Scientist: A phenylalanine sits in a loop between helices of our target, a DUF2934 domain-containing protein from the PVC group.

The target sequence: MTPTAKKKTTGSSTGARKKATRKATRRTATAAGTRRTRKTITNEERYKMIQTAAYLRAEKNGFSGDPVQYWLEAEKEIDDRLVASGIKVKG

The starting minibinder: NVKEAIEKIEKQLEEIIEEAKKSGSPEEALRAIYKIAFAFISEYILSKKKLTKEDLEELVRLIKKARKAIRELYKKKKN

Predicted complex (target, then binder):
């Protein structure tokens, strides 16, 4: 049982531990919940993200491939990122 | 509607090619070509307008044709 493993339990609270603990918990949960569960983007924003990603794929390949293929790859990339971030598309 | 949009894109591509001939910026032209392609795809999906296979193939054909024209300008500019 080492103080190093539990250092934040006592030292970080400093005597107002319910305040610091709850504040940290609320801030973390609020930021995570608001940004992850309630964060949404419009279809327009999603397609702009895809458009930008598709352009970057085309640029990386020297503008030599099929634009439809770049679009499809970019769409998967963006959708995977949105899912991972908990962002919903509304619209 | 889609036919008019494709005709507009064809004109834009012709203008990009002509501009590349004058100013000699093939990379800028290729950039513009792909931006037009992606903007069209985005606009039509957002509008939920029906795209026939023929319309999509025509768009791709026009893009590939313009790209080839720009790449030929690279060869001429190199000379």
């Amino acid at each position: 049982m080492t103080p190093t493993a539990k250092k934040k339990t006592t030292g970080s609270s400093t005597g107002a531990r319910k305040k610091a603990t709850r504040k940290a918990t609320r801030r973390t949960a609020t930021a995570a919940g608001t940004r992850r569960t309630r964060k949404t983007i419009t279809n327009e924003e999603r397609y702009k993200m895809i458009q930008t990603a598709a352009y970057l794929r085309a640029e990386k390949n020297g503008f030599s491939g099929d634009p439809v293929q770049y679009w499809l790859e970019a769409e998967k990339e963006i959708d995977d990122r949105l899912v991972a971030s908990g962002i919903k598309v509304k619209g | 509607n889609v036919k008019e949009a494709i005709e507009k894109i064809e004109k834009q591509l012709e203008e990009i090619i002509e501009e590349a001939k004058k100013s000699g910026s093939p990379e800028e032209a290729l950039r513009a070509i792909y931006k037009i392609a992606f903007a069209f795809i985005s606009e039509y999906i957002l509008s939920k307008k029906k795209l026939t296979k023929e319309d999509l193939e025509e768009l791709v054909r026009l893009i590939k044709k313009a790209r080839k024209a720009i790449r030929e300008l690279y060869k001429k500019k190199k000379n």

Colleague: That is target F63. The binder's second helix lies against it and the neighbouring helices, while its third helix meets the loop. All structures and binding changes here are computed, with no confirmation by measurement.

Scientist: On helix 2, binder Y34 contacts target A58, F63, P67 and Y70 and hydrogen-bonds to the G65 backbone; binder A37 touches P67. Does Y34S+A37Y improve or worsen binding?

Colleague: It greatly worsens predicted binding, leaving no reliable docking arrangement. Serine may leave a cavity, or the new tyrosine may crowd P67.

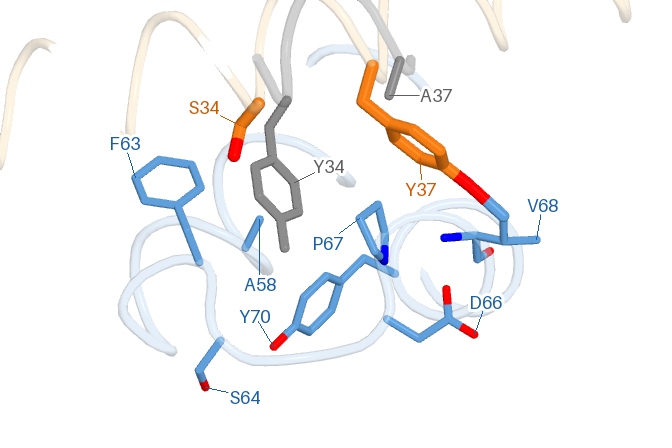
Y34S+A37Y near target F63, P67 and Y70, with old side chains gray, new ones orange and target residues blue. These views use one predicted model apiece and draw its polar contacts as dashes; the description keeps to bonds found in a majority of the models.

Scientist: Binder L30 rests on target F63, and binder A39 grazes target Q51. Would L30F+A39K bind better or worse than the parent, our best design so far?

Colleague: About the same, by prediction, so the parent stays. Both new residues keep those contacts, and the added ring apparently offers little.

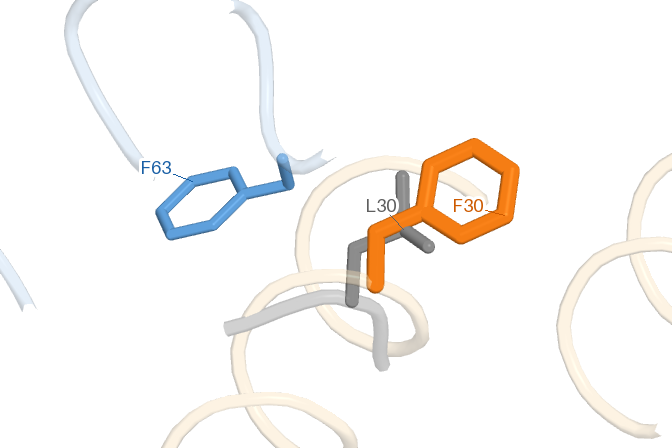
L30F beside target F63.

Scientist: Binder L46 touches target N43, E44 and Y47. On helix 3, I63 meets target P67, while R71 touches target S64 and bonds to F63's backbone. What does Y34R+L46Q+I63M+R71K do?

Colleague: Modelled binding becomes much weaker, with no convincing complex. A charge in Y34's largely nonpolar niche is one plausible cause.

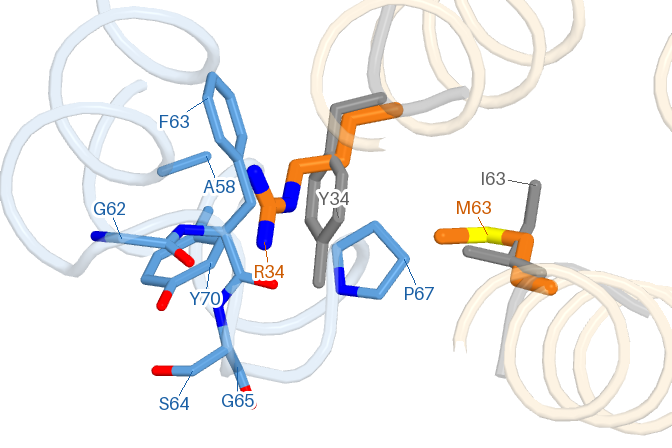
Y34R+I63M laid onto the parent's pose, near target F63, P67 and Y70.

Scientist: Binder S42 touches target W71, while A37 and I63 both meet target P67. Is A37I+S42T+I63V worth synthesizing for tighter binding?

Colleague: Likely so: predicted binding improves, and it becomes the parent. I37 and V63 still meet P67, T42 shifts to target Y47 and Q51, and binder R31 gains a salt bridge to target E59. Redistributing bulk around the proline may help, though no substitution is isolated.

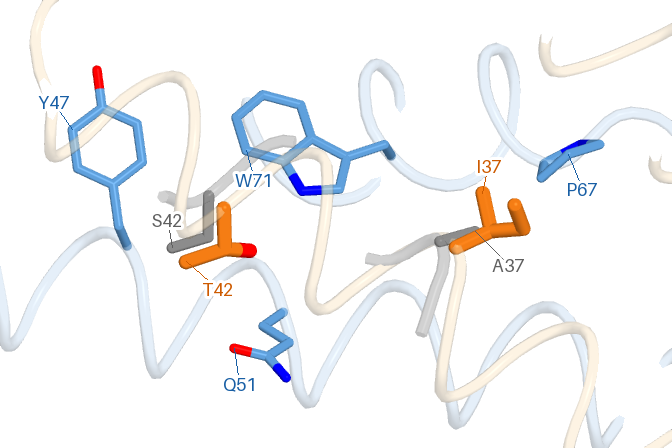
S42T+A37I with target Y47, Q51, P67 and W71.

Scientist: Binder Q12, on helix 1, has no lasting contact; K35 touches target Y55, and V60 touches target D66 and V68. Does Q12D+K35H+V60S sacrifice strength?

Colleague: No, computed strength is roughly preserved, but the parent stays. H35 keeps Y55, and S60 hydrogen-bonds to D66, perhaps offsetting lost packing.

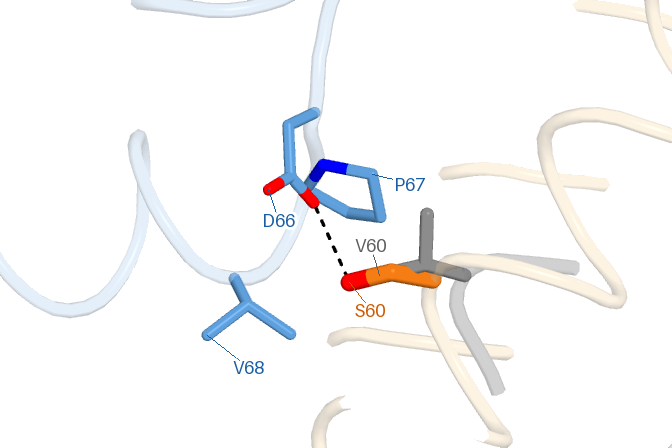
V60S near target D66, P67 and V68.

Scientist: Binder R31 hydrogen-bonds to target Y55, pairs with E59 and, like L30, touches F63. Binder T42 meets Y47 and Q51. Does L30I+R31M+T42D help or hurt?

Colleague: It hurts badly in the prediction, and the binder's placement becomes uncertain. Methionine cannot replace arginine's polar bonds, and burying aspartate may be costly.

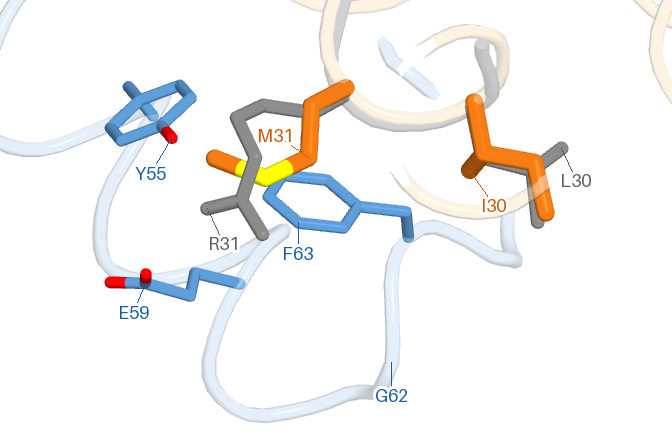
R31M+L30I overlaid on the parent's pose, with target Y55, E59 and F63.

Scientist: Binder F38 nestles among target A54, Y55, A58, P67, Y70 and W71; binder L46 now touches E44 and Y47. Would R31F+F38M+L46F bind better or worse?

Colleague: Far worse, the prediction says, with no dependable pose. Losing either the central ring or R31's salt bridge could explain it.

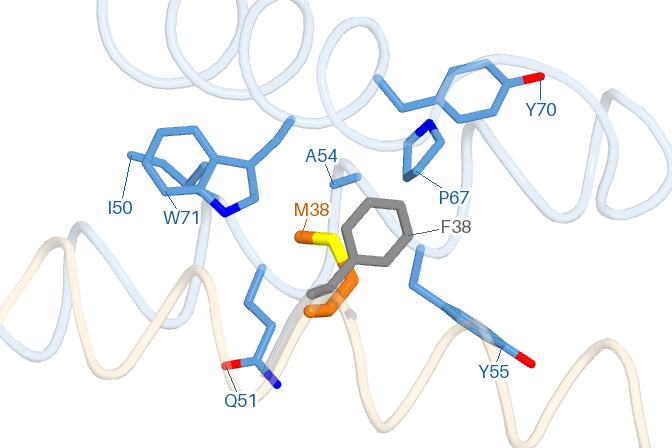
F38M superimposed on the parent's pose, among target A54, Y55, Y70 and W71.

Scientist: Binder L30 covers target F63, V63 touches target P67, and R67 bonds to the target's G65 backbone. What follows from L30D+V63I+R67E?

Colleague: Expected binding becomes far weaker, and no clear complex emerges. Aspartate probably suits an aromatic face poorly, and glutamate cannot donate hydrogen bonds to backbone carbonyls.

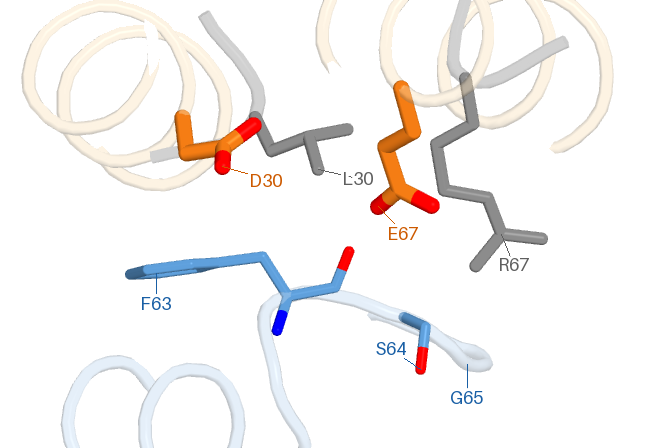
R67E+L30D beside target F63, S64 and G65.

Scientist: Is R31W+Y34W+A39Q+R67H worth making? It changes the binder's partner for target E59, both residues bonding to G65, and the alanine near Q51.

Colleague: No, it is predicted to bind far worse, without a settled pose. Removing both arginines may cost polar anchoring, but the individual effects cannot be separated.

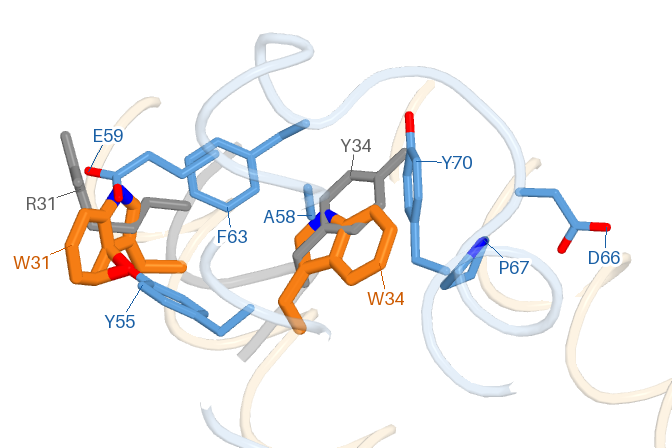
Y34W+R31W with target Y55, E59, F63 and Y70.

Scientist: Does F38M+R67N sacrifice strength? It replaces the binder's central ring and its arginine at target G65.

Colleague: Yes, a great deal of predicted strength. M38 keeps P67 and W71 but loses A54, Y55, A58 and Y70. N67 bonds to F63's backbone instead, and R31's salt bridge disappears. Flexible methionine probably fills this hollow less well than a flat ring, though R67N may contribute.

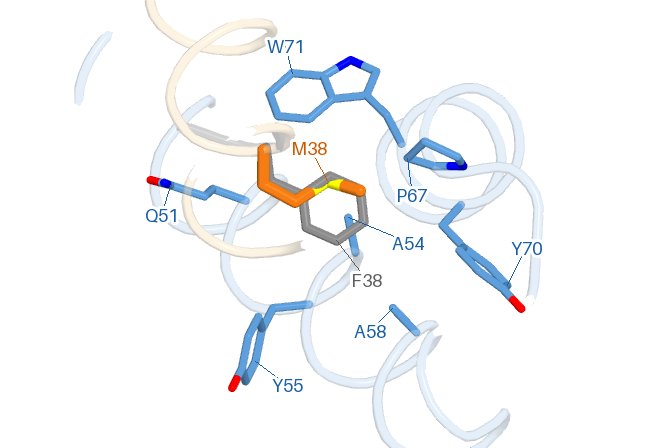
F38M among target Y55, P67, Y70 and W71.

Scientist: With binder F38 in that hollow and V60 against target D66 and V68, does F38K+V60Y improve or worsen binding?

Colleague: It sharply worsens computed binding, and no trustworthy arrangement remains. Lysine would bring charge into a hydrophobic site, and tyrosine may be too bulky at 60.

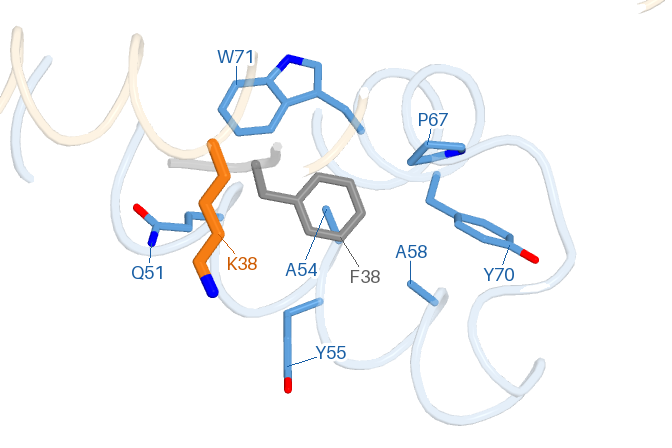
F38K near target A54, Y55, Y70 and W71.

Scientist: Binder Y34 lies against the target loop, and binder I41 touches target W71. How would Y34V+I41T compare with the parent?

Colleague: Far worse in the prediction, with its position unresolved. Both substitutions shrink side chains, probably leaving hydrophobic target surface uncovered.

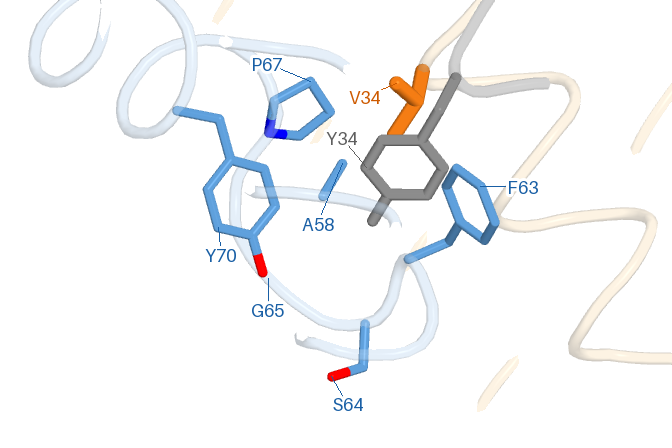
Y34V beside target A58, F63, P67 and Y70.

Scientist: Binder T42 and L46 share target Y47, while L56 and V60, on helix 3, share target V68. What consequence does T42V+L46M+L56K+V60A have?

Colleague: Predicted binding becomes weaker. V42 meets Q51 and W71, and M46 and K56 keep the old contacts. A60 only brushes D66, and binder R67 loses its bond to G65, so a looser hold on the loop may be responsible.

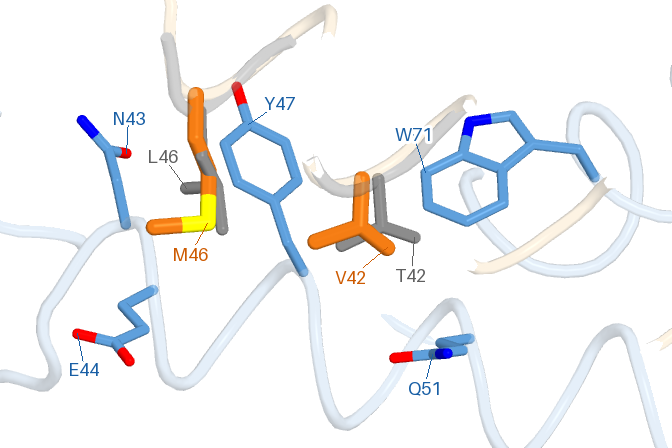
T42V+L46M with target E44, Y47, Q51 and W71.

Scientist: Binder Y34 bonds to target G65, I45 touches target Y47 and W71, L46 touches target E44 and Y47, and K68 has no stable contact. Is Y34W+I45K+L46I+K68A worth synthesizing?

Colleague: Yes, likely: modelled binding improves, making this the parent. W34 gives up the G65 bond and S64 contact but adds target Y55 and D66, while K45 and I46 retain the old partners. The larger ring may fill the niche better, though it cannot take sole credit. The earlier Y34W variant probably suffered from its accompanying substitutions.

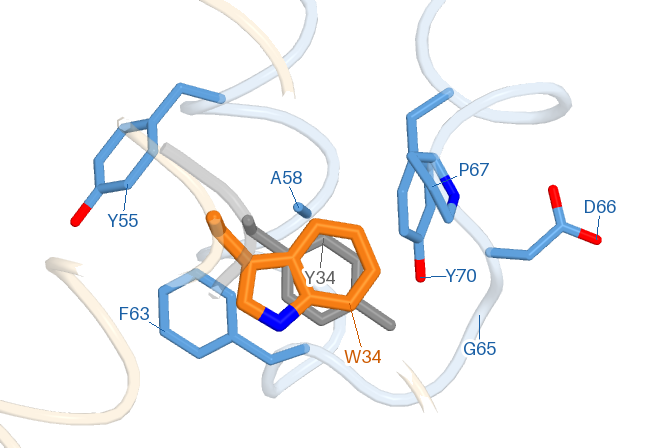
Y34W among target Y55, F63, D66, P67 and Y70.

Scientist: Binder I37 touches target P67, F38 fills the hollow, A39 skims target Q51, and L56 meets target V68. Does I37V+F38T+A39D+L56E sacrifice strength?

Colleague: Yes, predicted strength falls steeply, with no credible docking. Threonine is probably too small for the hollow, and added acids may suit this partly acidic site poorly.

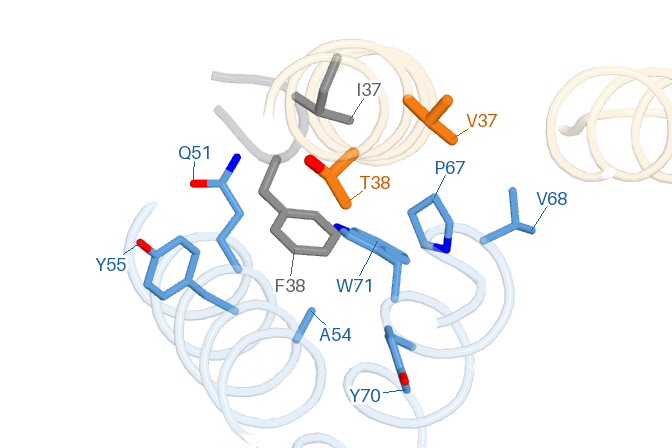
F38T+I37V near target Y55, P67, Y70 and W71.

Scientist: Binder T42 now touches target Y47, Q51 and W71, hydrogen-bonding to Q51; V60 touches target D66, P67 and V68. Does T42A+V60S improve or worsen binding?

Colleague: It improves predicted binding and is carried forward. A42 keeps Q51 and W71, and S60 touches P67 and hydrogen-bonds to D66. Binder K64 gains a salt bridge to D66 and F38 regains W71, although I37 leaves P67. Smaller residues may let the helices settle better. V60S also appears in a neutral variant, so its value may depend on context.

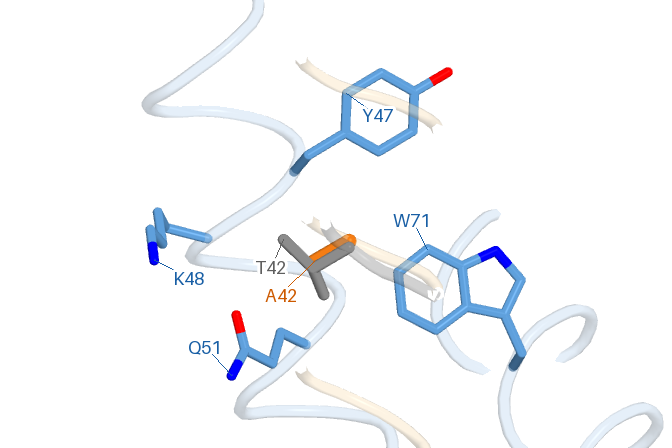
T42A with target Y47, Q51 and W71.

Scientist: Which design is best overall?

Colleague: That one, predicted to bind far better than the start. It carries Y34W+A37I+S42A+I45K+L46I+V60S+I63V+K68A.

Its sequence: NVKEAIEKIEKQLEEIIEEAKKSGSPEEALRAIWKIIFAFIAEYKISKKKLTKEDLEELSRLVKKARAAIRELYKKKKN

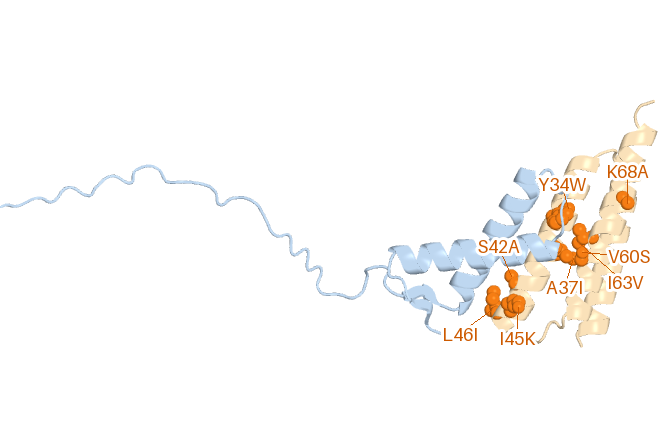
The final complex, with the target pale blue, the binder pale orange and side chains that differ from the start as orange spheres.

Scientist: So what does this target want from a binder?

Colleague: The predictions favor an aromatic core on helix 2: tryptophan or tyrosine at 34, against target F63 and P67, and phenylalanine at 38, among target Y55, Y70 and W71. Around it, they favor nonpolar binder residues at 30, 37, 41, 46 and 63, and a small, uncharged one at 42.

At the rim, the favored design pairs binder R31 with target E59, binder S60 and K64 with target D66, and binder R67 with the loop backbone. The predictions argue against losing either core ring or either of those arginines, and against acids at 30, 42 or 67. Every variant combines substitutions, so these preferences for individual positions remain inferences.